Target, a sigma factor-like helix-turn-helix DNA-binding protein from Subdoligranulum: MGDTQARRAWLNRYRQAIKQENALCARIEQATAPPVEWREQLALQVAQGLAIRREIEKAIEALPDAMQICVLRYRFLACMTTKQTAQRLGYTAGQINRIQADGLDALTVPEVQE

Starting design, a 74-residue minibinder: MISRRELIEFIAKLLEESSDPAERVLLNALMYIVNGGDVSIYRKYIKRNLEAVEEDEARRRRRGDDADDAAAAA

A model of the two together, with the target as the first chain:
Amino acid sequence: MGDTQARRAWLNRYRQAIKQENALCARIEQATAPPVEWREQLALQVAQGLAIRREIEKAIEALPDAMQICVLRYRFLACMTTKQTAQRLGYTAGQINRIQADGLDALTVPEVQE
Amino acid sequence: MISRRELIEFIAKLLEESSDPAERVLLNALMYIVNGGDVSIYRKYIKRNLEAVEEDEARRRRRGDDADDAAAAA
Repeated sequence: MGDTQARRAWLNRYRQAIKQENALCARIEQATAPPVEWREQLALQVAQGLAIRREIEKAIEALPDAMQICVLRYRFLACMTTKQTAQRLGYTAGQINRIQADGLDALTVPEVQE
Repeated sequence: MISRRELIEFIAKLLEESSDPAERVLLNALMYIVNGGDVSIYRKYIKRNLEAVEEDEARRRRRGDDADDAAAAA
């Protein structure tokens, strides 16, 4: 149980990164003359976020089942909701949740495995 | 701290290695930002689904903090 929550949190790192990036983008867009440091900070945050995305993609692509890979990619890389993922794949939300749970159980992540 | 040139080289290396079309779109948008481009282009790519996911996660928290993802299907 705790391993599943830890793996979900590990996968959610990309969404958390882009949430912070979105907030900084909004600040830059709303400012009349944003400090140059904000664009530099944004560029670094986006680069760090994409490195996180790549770590997550590599872990997902190592899964044994193609449908688990697809579901986790939609949910955690494309950041789609369970409903959006279900619609894209032609499944019910319940089927997506079950496939995701199985994928989480099979996922190998550096910090969860030690 | 990483210089602008080092960041551009890092992005270019990631682009060289990337075969994922979604990643390549994001990397090109980042290169655009680094070269002085409008941040709104990058923001458009990340914003649409982010709002939907944040709303969905908020609903899940209100329904149950301890429930696993499979319980929502029952």

The site is mostly helical. The binder's first two helices cover a nonpolar strip formed by target Leu42, Ala43, Val46, Ala47 and Leu50, with target Arg39 at one end and Arg53 and Arg54 at the other. Its third helix runs past target Cys25 and Glu29. All structures and outcomes described here are predictions from a structural model, and none has been verified by experiment. Each variant is compared with its parent, the best design up to that point.

The first mutation is I33L, in the binder's second helix. Ile33 rests against target Leu42 and makes a backbone hydrogen bond to target Arg39. The variant is predicted to bind more avidly than the parent, and it becomes the new parent. Leu33 keeps both interactions, while the pose shifts: binder Ser40 gains a hydrogen bond to target Glu29, and binder Tyr42 loses one to target Glu21. Leucine branches farther from the backbone than isoleucine and suits a helix better, which may let the binder settle more comfortably.

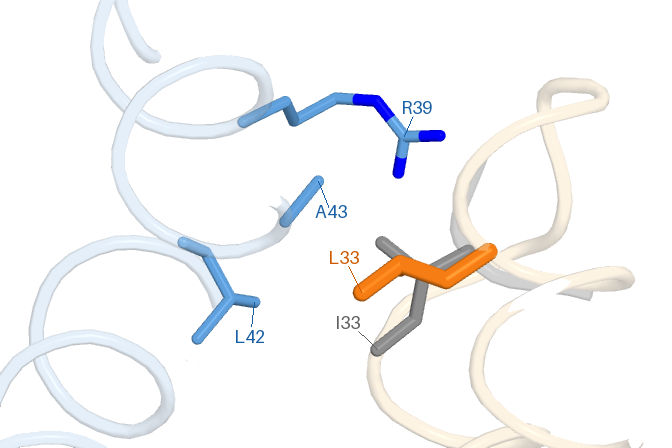
Close-up of I33L near target Arg39, Leu42 and Ala43, with the old side chain in gray, the new one in orange and target residues in blue. Each close-up shows one of several predicted models, with close polar atoms joined by dashes; only those that persist from model to model count as bonds in the text.

A72F places an aromatic ring in the binder's fourth helix, where Ala72 has no lasting contact with the target. Under this mutation, the predicted affinity does not move, and the parent stays. Phe72 also finds no steady partner, so its added nonpolar surface presumably goes unused.

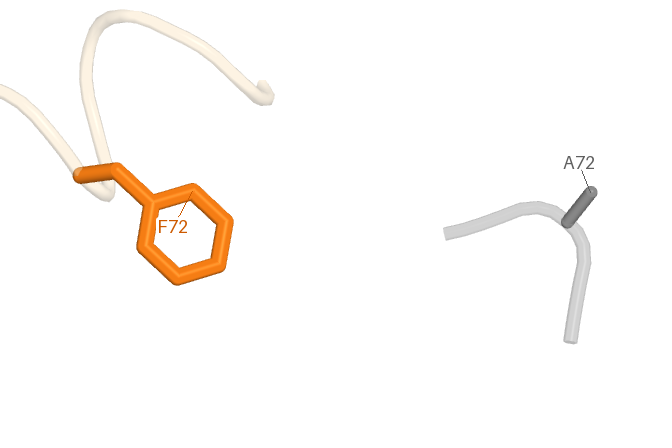
Close-up of A72F, with no target residue near enough to draw.

The next variant combines L33F and R43K. Leu33 contacts target Arg39 and Leu42, while Arg43, in the third helix, lies against target Cys25 and forms a salt bridge with target Glu29. The predicted affinity declines sharply, and the pair is discarded. The model cannot place this binder reliably. The ring may crowd the space beside target Leu42, or lysine may replace arginine poorly despite its matching charge; the two effects cannot be separated.

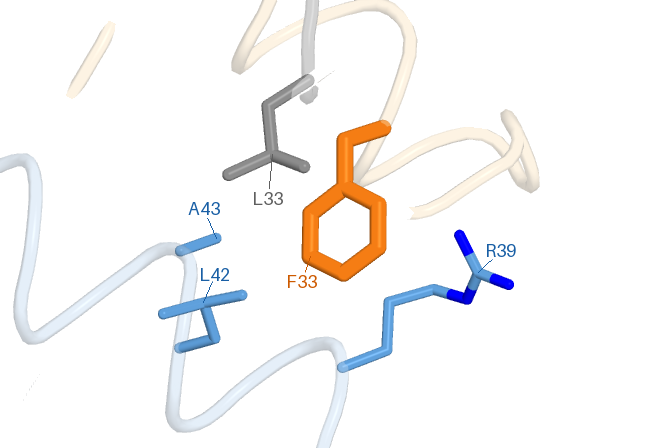
Close-up of L33F with target Arg39, Leu42 and Ala43.

L30A and E55A shorten two side chains. Leu30 covers target Ala43, Val46 and Ala47, and Glu55 pairs with target Arg88. Bearing these substitutions, the binder is expected to bind with essentially unchanged strength, so the parent is retained. Ala30 still reaches target Ala43 and Val46, whereas Ala55 only grazes target Tyr74. Binder Leu7 gains contacts with target Glu40 and Leu44, and binder Leu14 and Glu17 release target Arg54. The gains may offset the losses.

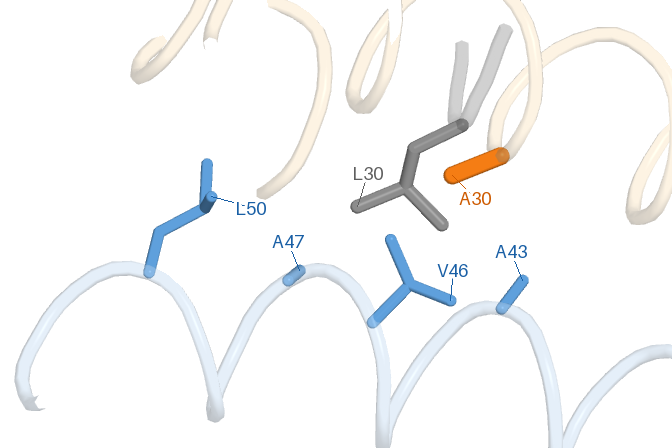
Close-up of L30A with target Ala43, Val46, Ala47 and Leu50.

A71P introduces proline at Ala71, which has no regular partner on the target. The variant is predicted to bind about as well as the parent and is not kept. Pro71 likewise makes no stable contact. Proline tends to break helices, but a disturbance so near the chain's end probably does not reach the interface.

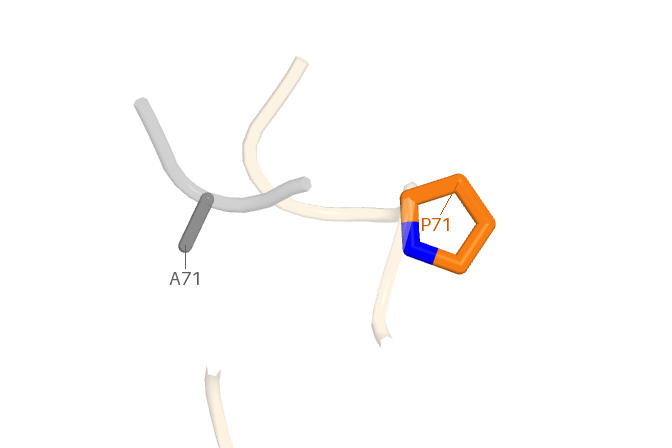
Close-up of A71P, with no target residue within drawing range.

A70S is then tested together with A72F. Neither alanine touches the target consistently. Under the pair, the computed affinity does not move, and the parent is unchanged. Ser70 and Phe72 remain unengaged, suggesting that polarity and bulk both matter little here.

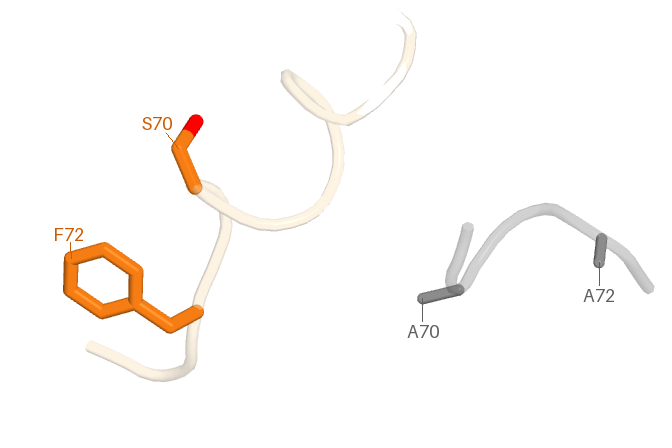
Close-up of A70S and A72F, with no target residue close enough to show.

F10L and L33V both reduce nonpolar bulk. Phe10, in the first helix, has no steady target contact in this parent, while Leu33 meets target Arg39 and Leu42. The predicted affinity declines steeply, and the variant is dropped. In a shifted pose, Leu10 reaches target Ala47, but Val33 hardly meets either former partner, and binder Leu30 loses target Ala47. Valine may be too short for this spot, although removing the Phe10 ring could also alter the binder's own packing.

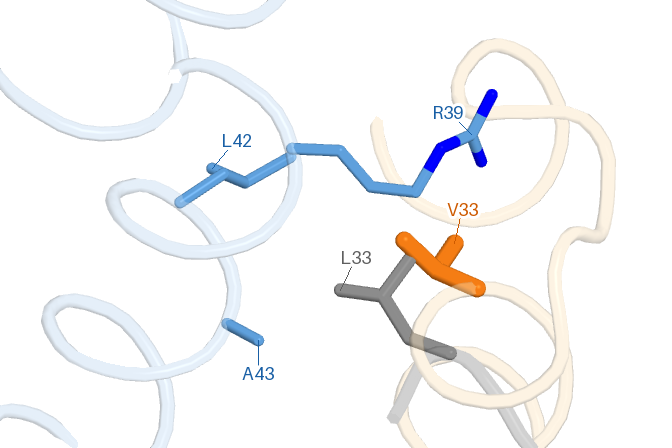
Close-up of L33V with target Arg39, Leu42 and Ala43.

A73P changes the penultimate residue, an alanine with no sustained target contact. The binder is expected to bind with much the same strength, and the parent stays. Pro73 also remains free of the target, consistent with a tail that contributes little to recognition.

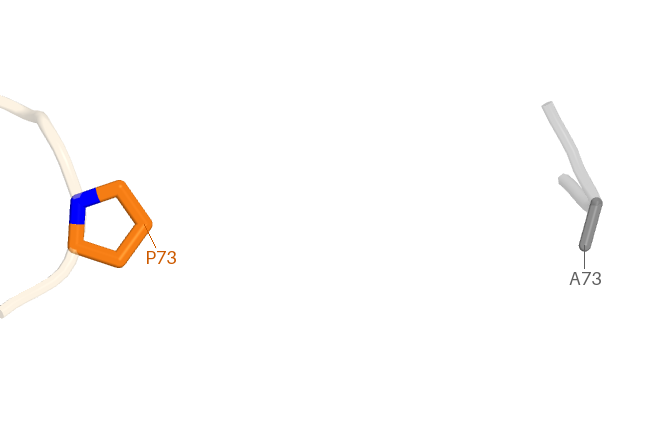
Close-up of A73P, with no target residue near enough to appear.

E17A accompanies L33H in the next variant. Glu17 forms a salt bridge with target Arg54, and Leu33 sits against target Arg39 and Leu42. This variant is predicted to bind far less avidly than the parent and is set aside. The pose shifts, leaving Ala17 scarcely in reach of target Arg54. His33 lies against target Arg39 but loses the hydrogen bond and the Leu42 contact. Because the L30A/E55A variant gives up the Glu17 bridge without evident cost, the polar ring at position 33 is the likelier cause, though it is not tested alone.

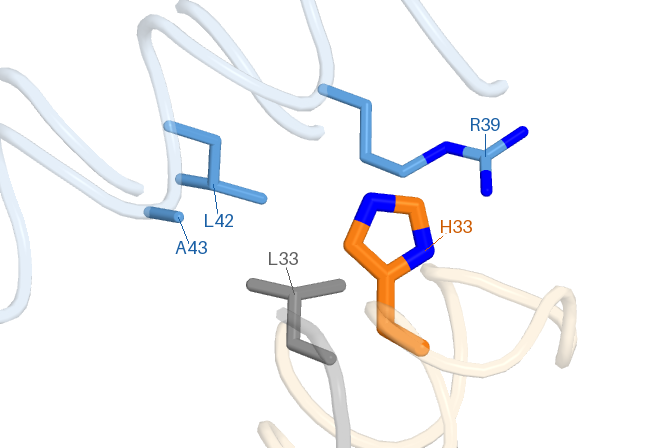
Close-up of L33H with target Arg39, Leu42 and Ala43.

L27M and L30R alter neighboring turns of the second helix. Leu27 touches target Leu50, and Leu30 covers target Ala43, Val46 and Ala47. Under these mutations, the predicted affinity moves far downward, and neither is kept. The binder adopts a different pose. Met27 still meets target Leu50, while Arg30 contacts target Val46, hydrogen-bonds to target Tyr14 and pairs with target Glu21. The nonpolar strip offers a charge no partner, which may explain the rearrangement.

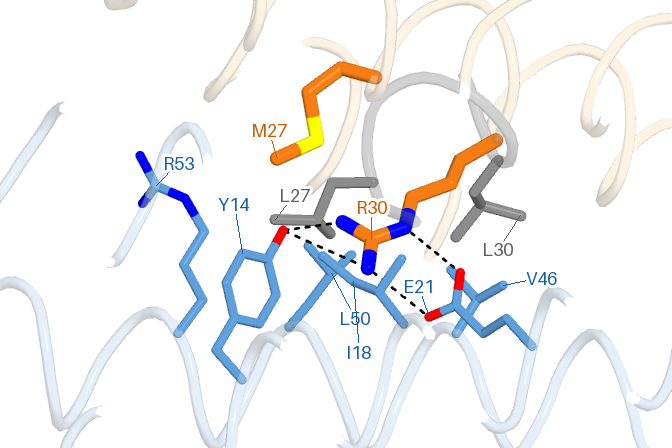
Close-up of L27M and L30R with target Tyr14, Ile18, Glu21, Val46, Leu50 and Arg53.

F10I is paired with L30K. Phe10 lacks a steady target contact, and Leu30 lies on target Ala43, Val46 and Ala47. The computed affinity declines greatly, so the parent is retained. The pose again differs: Ile10 just brushes target Leu50, while Lys30 lies against target Tyr14 and Leu50 and pairs with target Glu21. Arginine and lysine thus give similar results alongside different companion mutations, suggesting that positive charge at position 30 is harmful even when it finds a salt bridge.

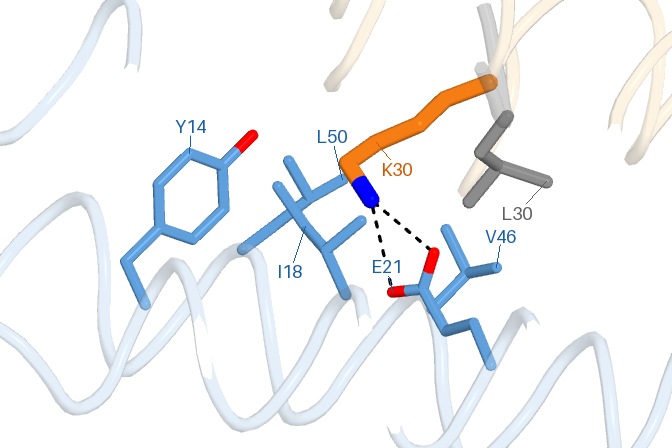
Close-up of L30K with target Tyr14, Ile18, Glu21, Val46 and Leu50.

D20S and L33K act at opposite ends of the strip. Asp20, in the loop before the second helix, pairs with target Arg53 and Arg73 and sits near the like-charged target Glu57. Leu33 contacts target Arg39 and Leu42. Bearing both substitutions, the binder is expected to bind much less strongly, and they are rejected. No dependable pose emerges. Serine cannot form salt bridges, and lysine would bring a positive charge beside target Arg39, so either could be responsible.

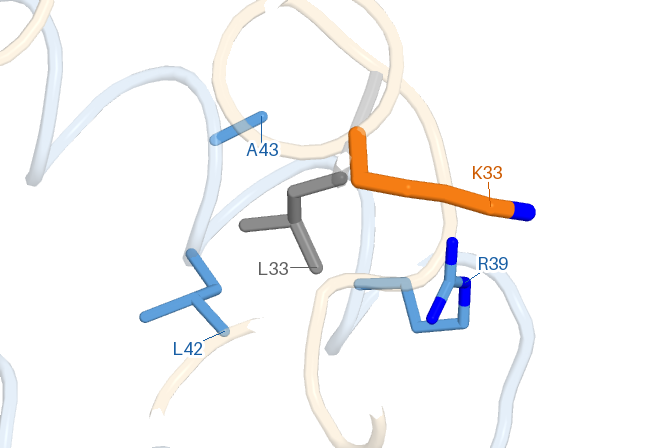
Close-up of L33K with target Arg39, Leu42 and Ala43.

L26M and A58V come next. Leu26 rests on target Leu50 and Arg53, while Ala58 touches target Tyr74 and makes a backbone hydrogen bond to it. The variant is expected to bind about as well as the parent, which it does not replace. Met26 keeps both partners; Val58 loses the hydrogen bond but contacts target Cys70 as well as Tyr74. Both positions appear to accept a modest nonpolar exchange.

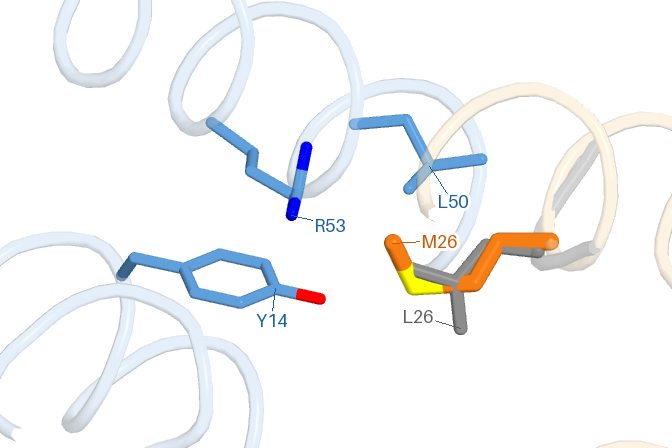
Close-up of L26M with target Tyr14, Leu50 and Arg53.

L30I substitutes an isomer for the leucine over target Ala43, Val46 and Ala47. The predicted affinity does not move, and the parent stays. Ile30 keeps the same partners, although binder Leu14 and Glu17 again release target Arg54. Together with the alanine result, this suggests that the position tolerates some variation in nonpolar shape.

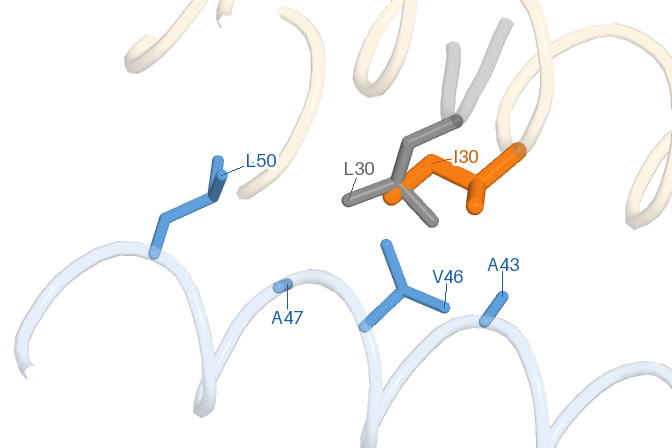
Close-up of L30I with target Ala43, Val46, Ala47 and Leu50.

L14Y and E57K change the first and third helices. Binder Leu14 lies against target Arg54 and makes a backbone hydrogen bond to it, while binder Glu57 pairs with target Arg73. The predicted affinity improves, and this variant becomes the parent. Binder Tyr14 preserves the Arg54 interactions and extends to target Ala51. Lys57 lies against target Arg73, whose salt bridge now comes from binder Glu54 as well as Asp20. The larger ring may cover the surface better, and the charges may be better arranged, but neither mutation can be credited alone.

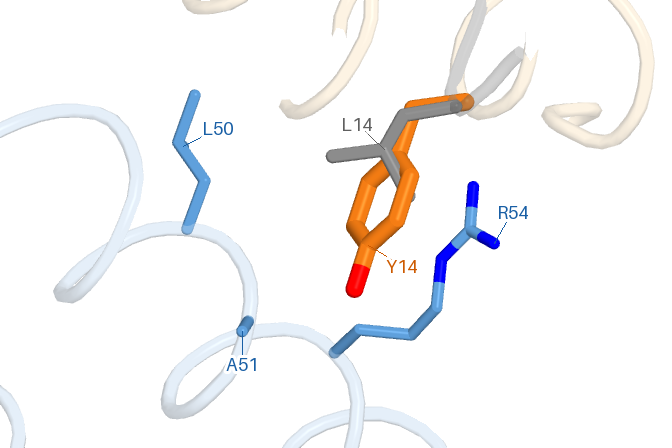
Close-up of L14Y with target Leu50, Ala51 and Arg54.

S40K and R43Y lie near the start of the third helix. Ser40 makes a backbone hydrogen bond to target Glu29, while Arg43 pairs with that glutamate and touches target Cys25. The binder is expected to bind less strongly, and the pair is not kept. Lys40 contacts target Glu29 without forming a salt bridge, Tyr43 meets target Asn22 instead, and binder Val39 loses target Glu29. Depriving this acidic residue of its polar partners probably accounts for the decline.

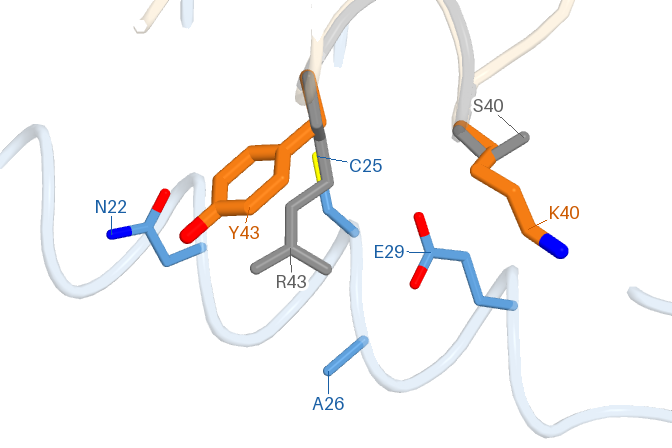
Close-up of S40K and R43Y with target Asn22, Cys25, Ala26 and Glu29.

E23Q replaces an acid with its amide in the second helix, where Glu23 forms a salt bridge with target Arg54. The variant is predicted to bind far less avidly than the parent and is discarded. The model finds no trustworthy arrangement for the complex. Since glutamine has nearly the same shape and nothing else is mutated, the negative charge appears to be what matters.

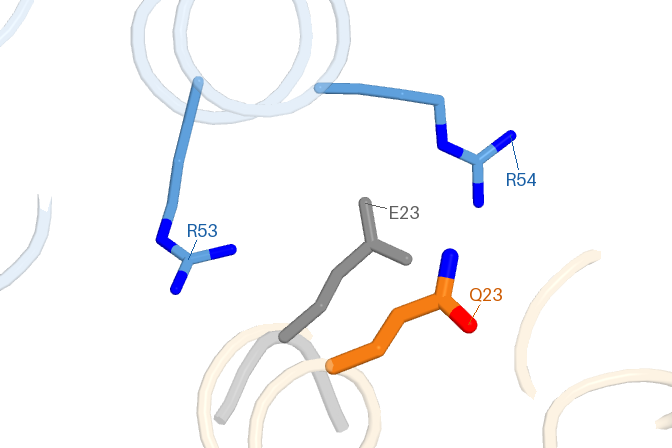
Close-up of E23Q with target Arg53 and Arg54.

D20N is combined with L30M. Asp20 pairs with target Arg53 and Arg73 and lies against target Glu57; Leu30 covers target Ala43, Val46 and Ala47. The computed affinity moves sharply downward, and the parent is retained. Asn20 hydrogen-bonds to target Glu57 but forms no salt bridge, Met30 loses target Ala43, and binder Glu17 releases target Arg54. Position 30 tolerates other nonpolar residues, so the missing charge is the more plausible cause, though methionine may contribute.

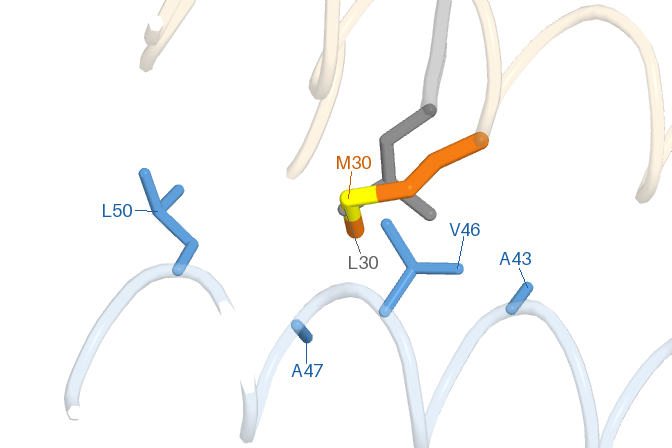
Close-up of L30M with target Ala43, Val46, Ala47 and Leu50.

The best design overall carries I33L, L14Y and E57K. It has a confidently modelled interface and is predicted to bind far more strongly than the starting design.

Final design: MISRRELIEFIAKYLEESSDPAERVLLNALMYLVNGGDVSIYRKYIKRNLEAVEEDKARRRRRGDDADDAAAAA

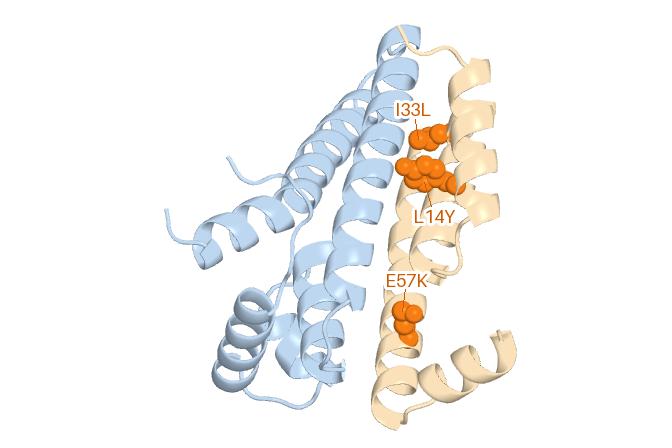
The final complex, with the target in pale blue, the binder in pale orange and the side chains that differ from the start as orange spheres.

Against this target, the predictions favor nonpolar side chains along the strip from target Leu42 to Leu50, supplied by binder positions 7, 10, 26, 27, 30 and 33. Leucine is preferred at 33, where every variant bearing phenylalanine, valine, histidine or lysine fares much worse, although each has a second mutation. Position 30 accepts leucine, isoleucine or alanine, but arginine and lysine are best avoided. Phe10 is worth keeping, as neither variant that replaces it does well.

Around the strip, the predictions favor complementary charge: Glu23 facing target Arg54, probably Asp20 facing target Arg53 and Arg73, and probably Arg43, supported by Ser40, facing target Glu29. Neutralizing these charges appears costly, whereas the bridges from binder Glu17 and Glu55 seem dispensable. Binder Tyr14 and Lys57 are favored as a pair, while the mutations at binder positions 70 to 73 offer no predicted gain.